Target, the phycocyanin beta subunit from Nostocales: MIPTLVESAFKTGYLSVESEGLLNQVLATKCYRSEDLAILSALCDAVSAGQIKREASSQTPTKFIRQCKVK

Starting minibinder, 89 residues: SNSPKEQALEAEIDRLIEEAEKFIDELIKMFEAAGGEAAEKLKTARAFALLMKILKRFVAREKREGNLDPEQVVEFLKKVLGKLEELRN

Backbone model:
């Protein structure tokens, strides 16, 4: 599940509200595998660098990035 | 598709979702009754409730589009249940 969502974001350059919402709750609940951590970290870095655009970019908080950094 | 194995996995998805939702509801009630000492656990249990709402919509969409990988969803749900047991203590 998680690798597929992340791969789609890299392919399109775009993180939908739905995908971000699911990943936020995966991070908040820690329902990820240890092998998913590198992939999630790479997504977080790409979003922070502006390589992947958030559909929710008009929203003020970058909740996903903050949660990904905390782990 | 409609293989007996896939149908069994989809039924297992429905069962695991129901089990997880029931478990989350019990945890929320328990942590609410415990008050401020369980505040962080209550926050986490509510995050699981939202996760389940989003997951149900995701599974429904994947089924409609013919893209559902039921083995991956079952594996994820078992991870969720394991995390819920850890949250209880």
């Amino acid at each position: 599940m998680i690798p597929t969502l992340v791969e789609s974001a890299f392919k399109t350059g775009y993180l939908s509200v739905e995908s971000e919402g699911l990943l936020n709750q995966v991070l908040a609940t820690k329902c990820y595998r240890s092998e998913d951590l590198a992939i999630l970290s790479a997504l977080c870095d790409a979003v922070s660098a502006g390589q992947i655009k958030r559909e929710a970019s008009s929203q003020t908080p970058t909740k996903f990035i903050r949660q990904c950094k905390v782990k | 598709s409609n293989s007996p194995k896939e149908q069994a996995l989809e039924a297992e998805i429905d069962r695991l979702i129901e089990e997880a939702e029931k478990f989350i509801d019990e945890l929320i009630k328990m942590f609410e009754a415990a008050g401020g000492e369980a505040a962080e656990k209550l926050k986490t249990a509510r995050a699981f409730a939202l996760l389940m709402k989003i997951l149900k919509r995701f599974v429904a969409r994947e089924k409609r589009e013919g893209n559902l990988d039921p083995e991956q969803v079952v594996e994820f749900l078992k991870k969720v249940l394991g995390k819920l047991e850890e949250l209880r203590n």

The site was a mostly helical target surface that included Leu5, Gly21, Leu22, Gln25, Val26 and Thr29, with Met1 and Cys31 in loops. The binder met it with its second and third helices. All structures and outcomes here were computed, and none was measured at the bench. Each variant added binder mutations to the best design so far and was compared with it.

F48Y with L51V sent computed binding sharply down. In the binder's second helix, Phe48 had rested on target Thr29 and Cys31, and Leu51 on target Gln25 and Thr29. The variant had no reliable placement, perhaps because valine is shorter than leucine and less suited to a helix.

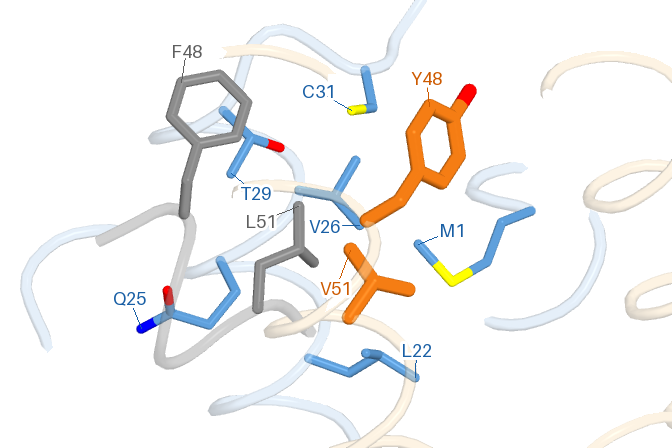
L51V and F48Y near target Gln25, Thr29 and Cys31, with old side chains gray, new ones orange and target residues blue. Dashes in these pictures mark polar contacts in a single prediction; the discussion ignores those that don't recur across predictions.

A47L and F76S were predicted to be very harmful, leaving the binding mode uncertain. Binder Ala47 had only grazed target Gln25 and Thr29, whereas Phe76, in the third helix, had covered target Met1, Val26 and Cys31. A small, polar serine would probably leave that nonpolar patch exposed.

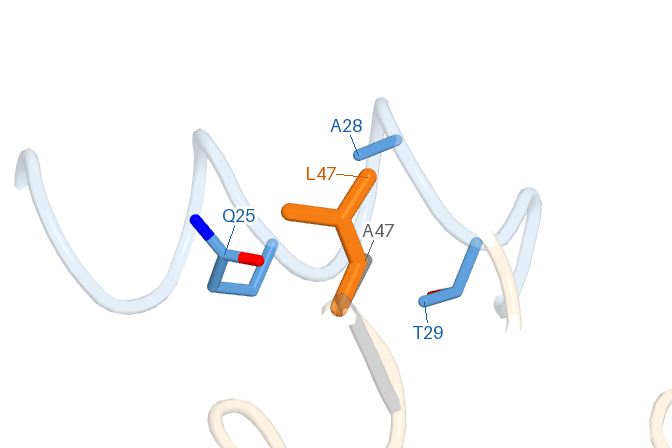
A47L, overlaid on the earlier pose, beside target Gln25, Ala28 and Thr29.

Computed binding fell steeply with L51K and E75I, and no convincing complex emerged. Lysine brought a charge to where binder Leu51 had packed, while isoleucine removed a third-helix acid at the edge of target Arg33. The cost of burying lysine seemed the likelier cause.

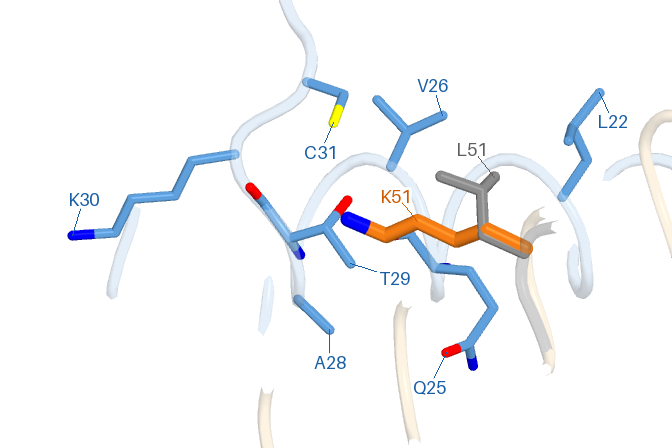
L51K, overlaid on the earlier pose, near target Gln25, Val26 and Thr29.

The pair L51F and V73N was predicted to be strongly harmful. Phenylalanine kept binder position 51 nonpolar but may have been too bulky against target Gln25 and Thr29. Binder Val73 had hardly reached target Met1, though asparagine could have unsettled the third helix. There was no dependable structure to separate these explanations.

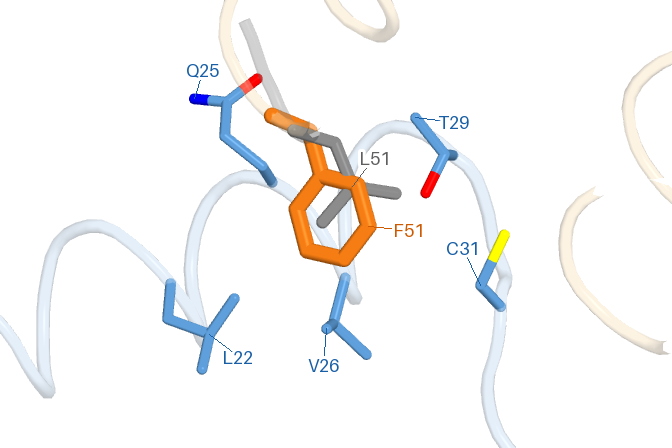
L51F, set on the earlier pose, near target Leu22, Gln25 and Thr29.

With P4S and F48Y, computed binding went up, and this became the best design so far. Binder Tyr48 kept the ring's contacts with target Thr29 and Cys31, while position 4, in the first helix, had no lasting contact before or after. Binder Leu55 and Phe58 left target Met1 and gained target Leu22 and Glu18, respectively. The contacts did not clearly explain the gain, but the tolerance of tyrosine pointed to L51V as the first variant's problem.

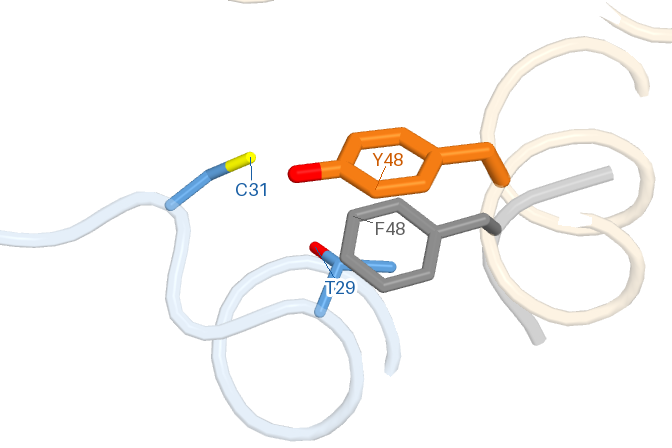
F48Y beside target Thr29 and Cys31.

Combining L51K with Q72T drove computed binding far down, with no trustworthy pose. Binder Gln72, in the third helix, had been hydrogen bonding to target Thr4, which a shorter threonine might not reach. Lysine at binder position 51 had now accompanied two large losses, suggesting that charge suited it poorly.

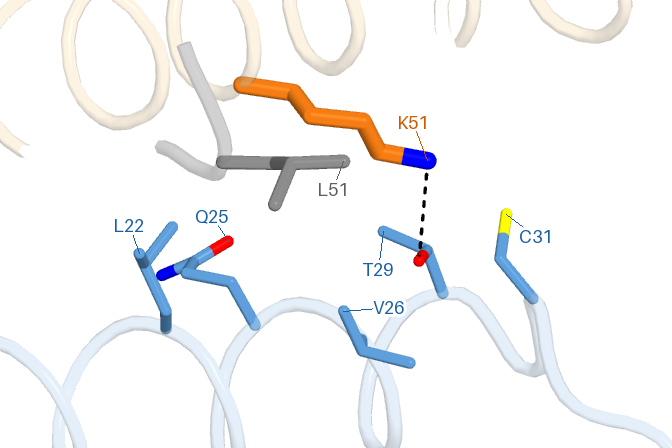
L51K near target Leu22, Gln25, Val26 and Thr29.

R61H plus V73K was predicted to do considerable harm, and the binder's position became uncertain. Its second-helix Arg61 had lain against target Ser16 and formed salt bridges with target Glu18 and Glu55. Histidine, shorter and mostly neutral, would struggle to replace these, and lysine at binder position 73 may have disturbed helix packing.

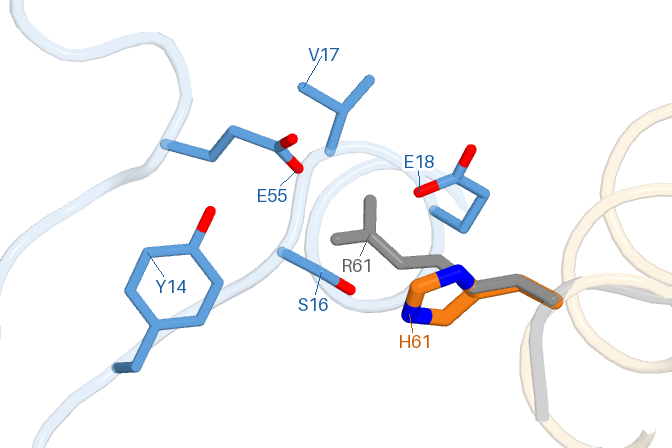
R61H, overlaid on the earlier pose, near target Ser16, Glu18 and Glu55.

Computed binding dropped greatly with F58Y and Q72Y. In the binder's second helix, Phe58 had touched target Leu5, Glu18, Ser19 and Leu22; tyrosine met target Met1, Leu5 and Leu22. Binder Tyr72 gave up target Thr4 for Met1, Pro3, Arg33 and a hydrogen bond to Asp36. The added hydroxyl or the new ring may have forced a less favorable fit.

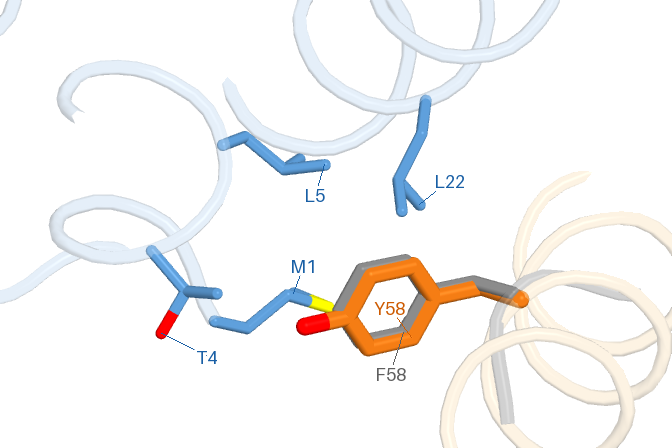
F58Y near target Met1, Leu5 and Leu22, with the old binder laid onto the new pose.

L50K and Q72S were predicted to be harmless, but brought no gain and were not kept. Binder Lys50, in the second helix, leaned on target Gln25 as leucine had, presumably through its carbon chain. Binder Ser72 lost the hydrogen bond to target Thr4, which binder Asp69 now touched, so that bond appeared dispensable.

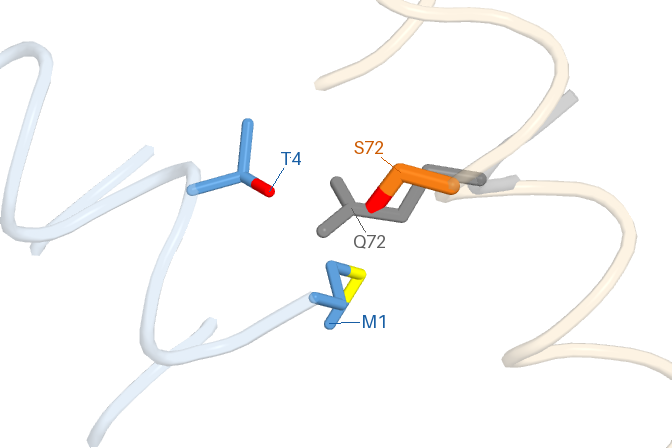
Q72S beside target Met1 and Thr4.

Y48I together with L55I lowered computed binding severely, and no pose could be trusted. Binder Tyr48 had covered target Thr29 and Cys31, and second-helix Leu55 had met target Leu22. Isoleucine is nonpolar but branches close to the backbone, so its shape may have fitted one or both positions badly.

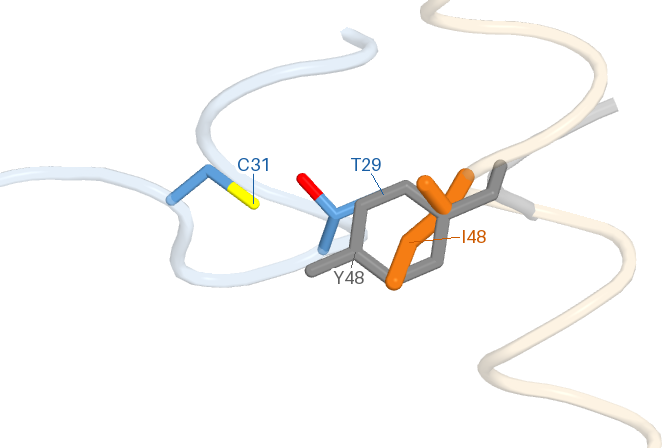
Y48I beside target Thr29 and Cys31.

A47S and I54W were predicted to be helpful, and both were carried forward. In the second helix, binder Ile54 had touched target Gly21, Leu22 and Gln25; tryptophan spread across target Val17, Glu18, Gly21 and Leu22. Binder Leu51 also gained target Val26, while position 47 lost a backbone hydrogen bond to target Gln25. Glycine leaves room on a helix for a broad ring, a plausible source of the gain, although neither mutation was tried alone.

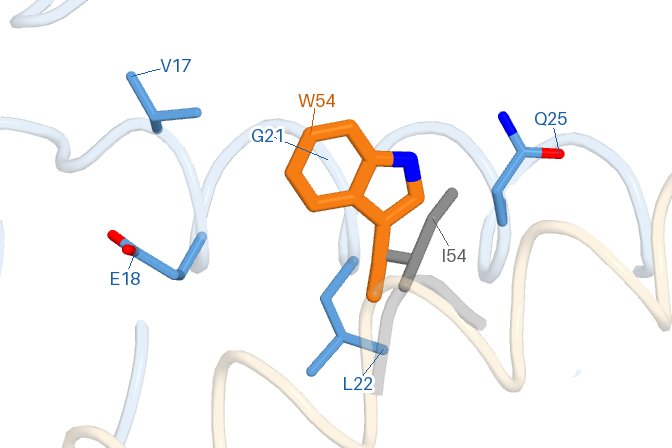
I54W beside target Val17, Glu18, Gly21, Leu22 and Gln25.

F58Y and R61Q took computed binding a long way down, with no credible complex. Binder Phe58 had sat among target Met1, Leu5 and Leu22, nonpolar surroundings that might not accept a hydroxyl. Neutral glutamine could not preserve binder Arg61's salt bridges to target Glu18 and Glu55.

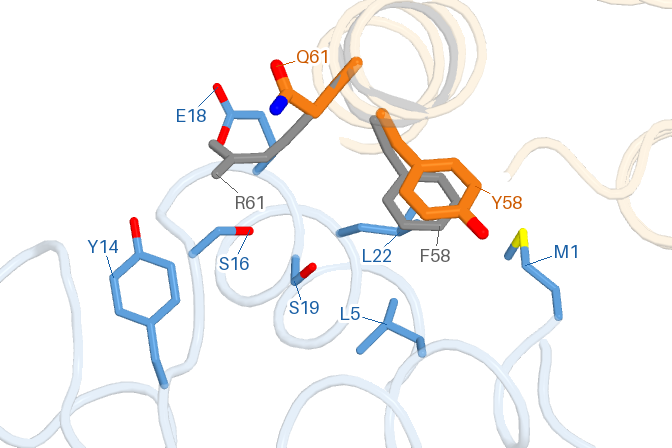
F58Y and R61Q, overlaid on the earlier pose, near target Leu5, Glu18 and Leu22.

The variant carrying L51V and F58K was predicted to be much weaker and could not be placed reliably. Valine shortened the binder side chain that had reached target Gln25 and Val26, while lysine put a charge where a ring had met target Leu5 and Leu22. Either could have disrupted the packing.

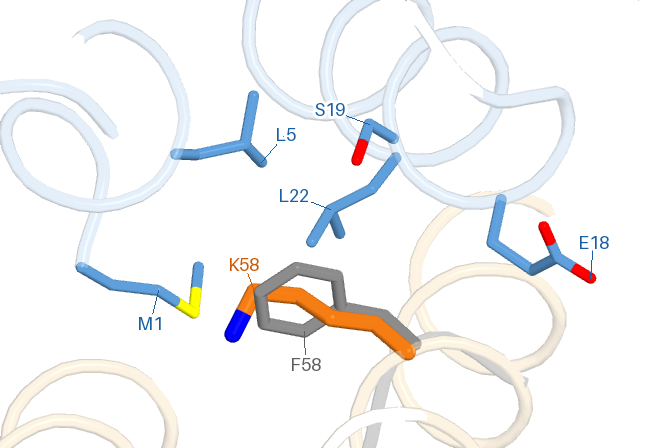
F58K, set on the earlier pose, near target Met1, Leu5 and Leu22.

S47Y with Q72K was predicted to be highly harmful, leaving the pose unresolved. Binder Ser47 had brushed target Gln25 and Thr29, where tyrosine may have lacked room. Binder Gln72 had hydrogen bonded to target Thr4 and the backbone of Met1. Since serine had been tolerated there, added bulk or charge seemed a better explanation than lost bonds.

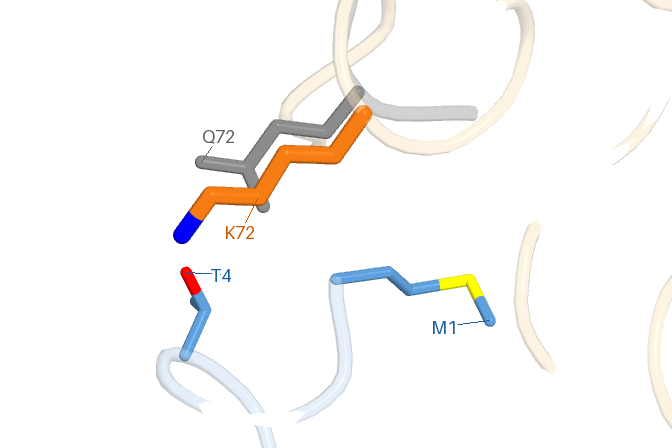
Q72K, overlaid on the earlier pose, beside target Met1 and Thr4.

Computed binding went down with Y48F and W54I, which restored two starting residues. Binder Phe48 held the same partners as tyrosine, but Ile54 lost target Val17 and Glu18 while regaining Gln25, and binder Leu51 lost target Val26. This was consistent with tryptophan's wider coverage being useful, without isolating it.

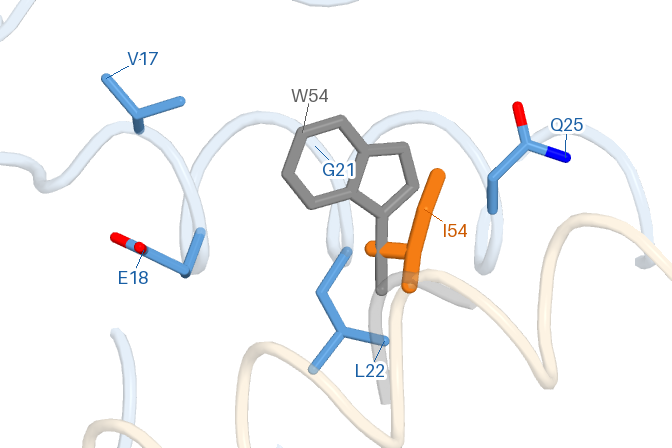
W54I beside target Val17, Glu18, Gly21, Leu22 and Gln25.

Y48E and F76R caused a large fall in computed binding, with no clear docking position. Both binder rings had flanked target Cys31, and Phe76 had also reached target Met1 and Val26. Charged replacements were probably costly to bury on this largely nonpolar surface.

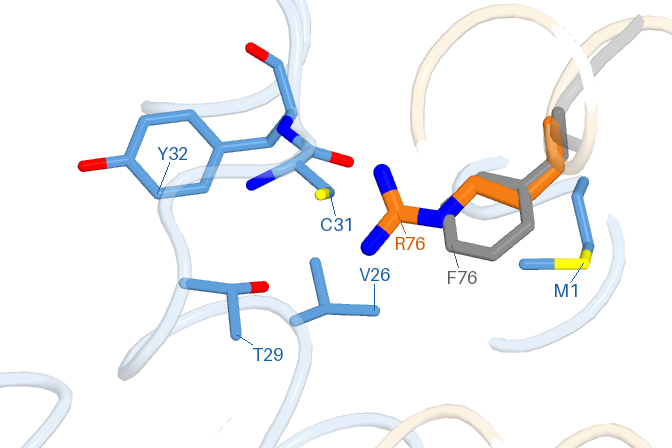
F76R, set on the earlier pose, near target Met1, Val26 and Cys31.

Together, L55E and K83Y were predicted to be very harmful, and the model settled on no reliable arrangement. Glutamate introduced a charge where binder Leu55 had met target Leu22, a likely penalty. Tyrosine may also have crowded target Cys31, where the binder's flexible third-helix Lys83 had rested.

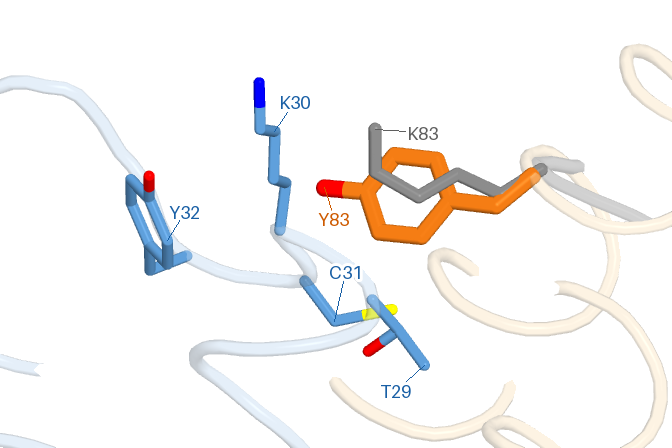
K83Y, overlaid on the earlier pose, near target Lys30, Cys31 and Tyr32.

Computed binding plunged with F58L and R61A, leaving the complex in doubt. Leucine offered less surface than binder Phe58 to target Met1, Leu5 and Leu22, and alanine removed the charge facing target Glu18 and Glu55. Their shares of the loss could not be separated.

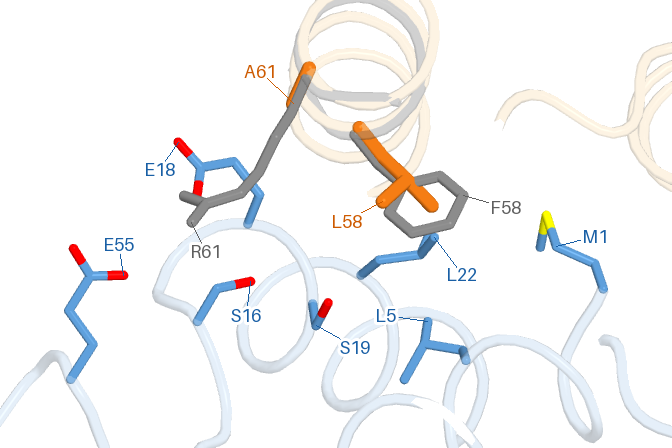
F58L and R61A, set on the earlier pose, near target Leu5, Glu18, Leu22 and Glu55.

E65I and D69A raised computed binding and were kept. Neither original residue had made a consistent contact. Binder Ile65, in the second helix, just grazed target Thr12, and Ala69, in the following loop, grazed target Thr4. Binder Glu62 and Asn67 gained hydrogen bonds to target Ser8, while binder Gln72 lost target Met1 and binder Phe76 lost target Val26. Removing two acids may have let this end settle differently against the target.

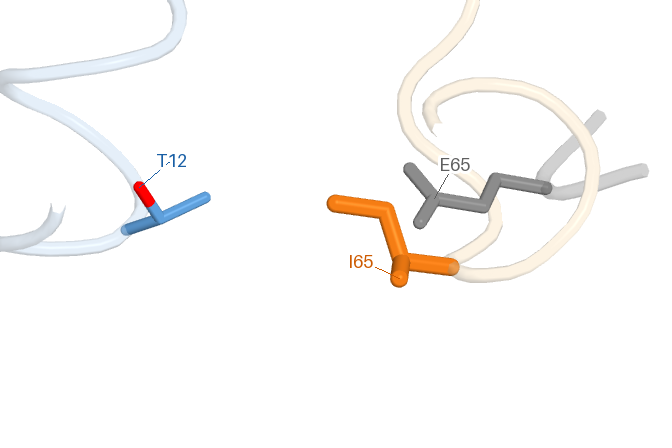
E65I beside target Thr12.

The overall best design carried P4S, A47S, F48Y, I54W, E65I and D69A, with a confidently modelled interface and computed binding far above that of the start.

Its sequence: SNSSKEQALEAEIDRLIEEAEKFIDELIKMFEAAGGEAAEKLKTARSYALLMKWLKRFVAREKRIGNLAPEQVVEFLKKVLGKLEELRN

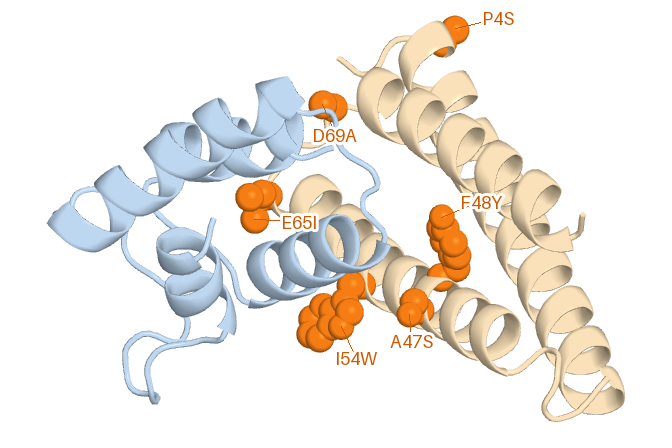
The whole final complex, with the target pale blue, the binder pale orange and side chains that differ from the start as orange spheres.

The predictions favored a closely fitted nonpolar face on the binder: Leu51 against target Gln25 and Val26, Leu55 and Phe58 around target Leu22, a broad Trp54 over target Gly21, and aromatic rings at binder positions 48 and 76 beside target Cys31. At the rim, they favored binder Arg61 facing target Glu18 and Glu55, hydrogen bonding partners for target Ser8, and uncharged residues at binder positions 65 and 69. Binder positions 50 and 72 accepted lysine and serine, respectively. Because mutations came in pairs, each preference remained an inference. On that basis, the predictions favored avoiding charges within the binder's nonpolar face, changes of shape at Leu51 or Phe58, bulky residues at position 47, and loss of the positive charge at position 61.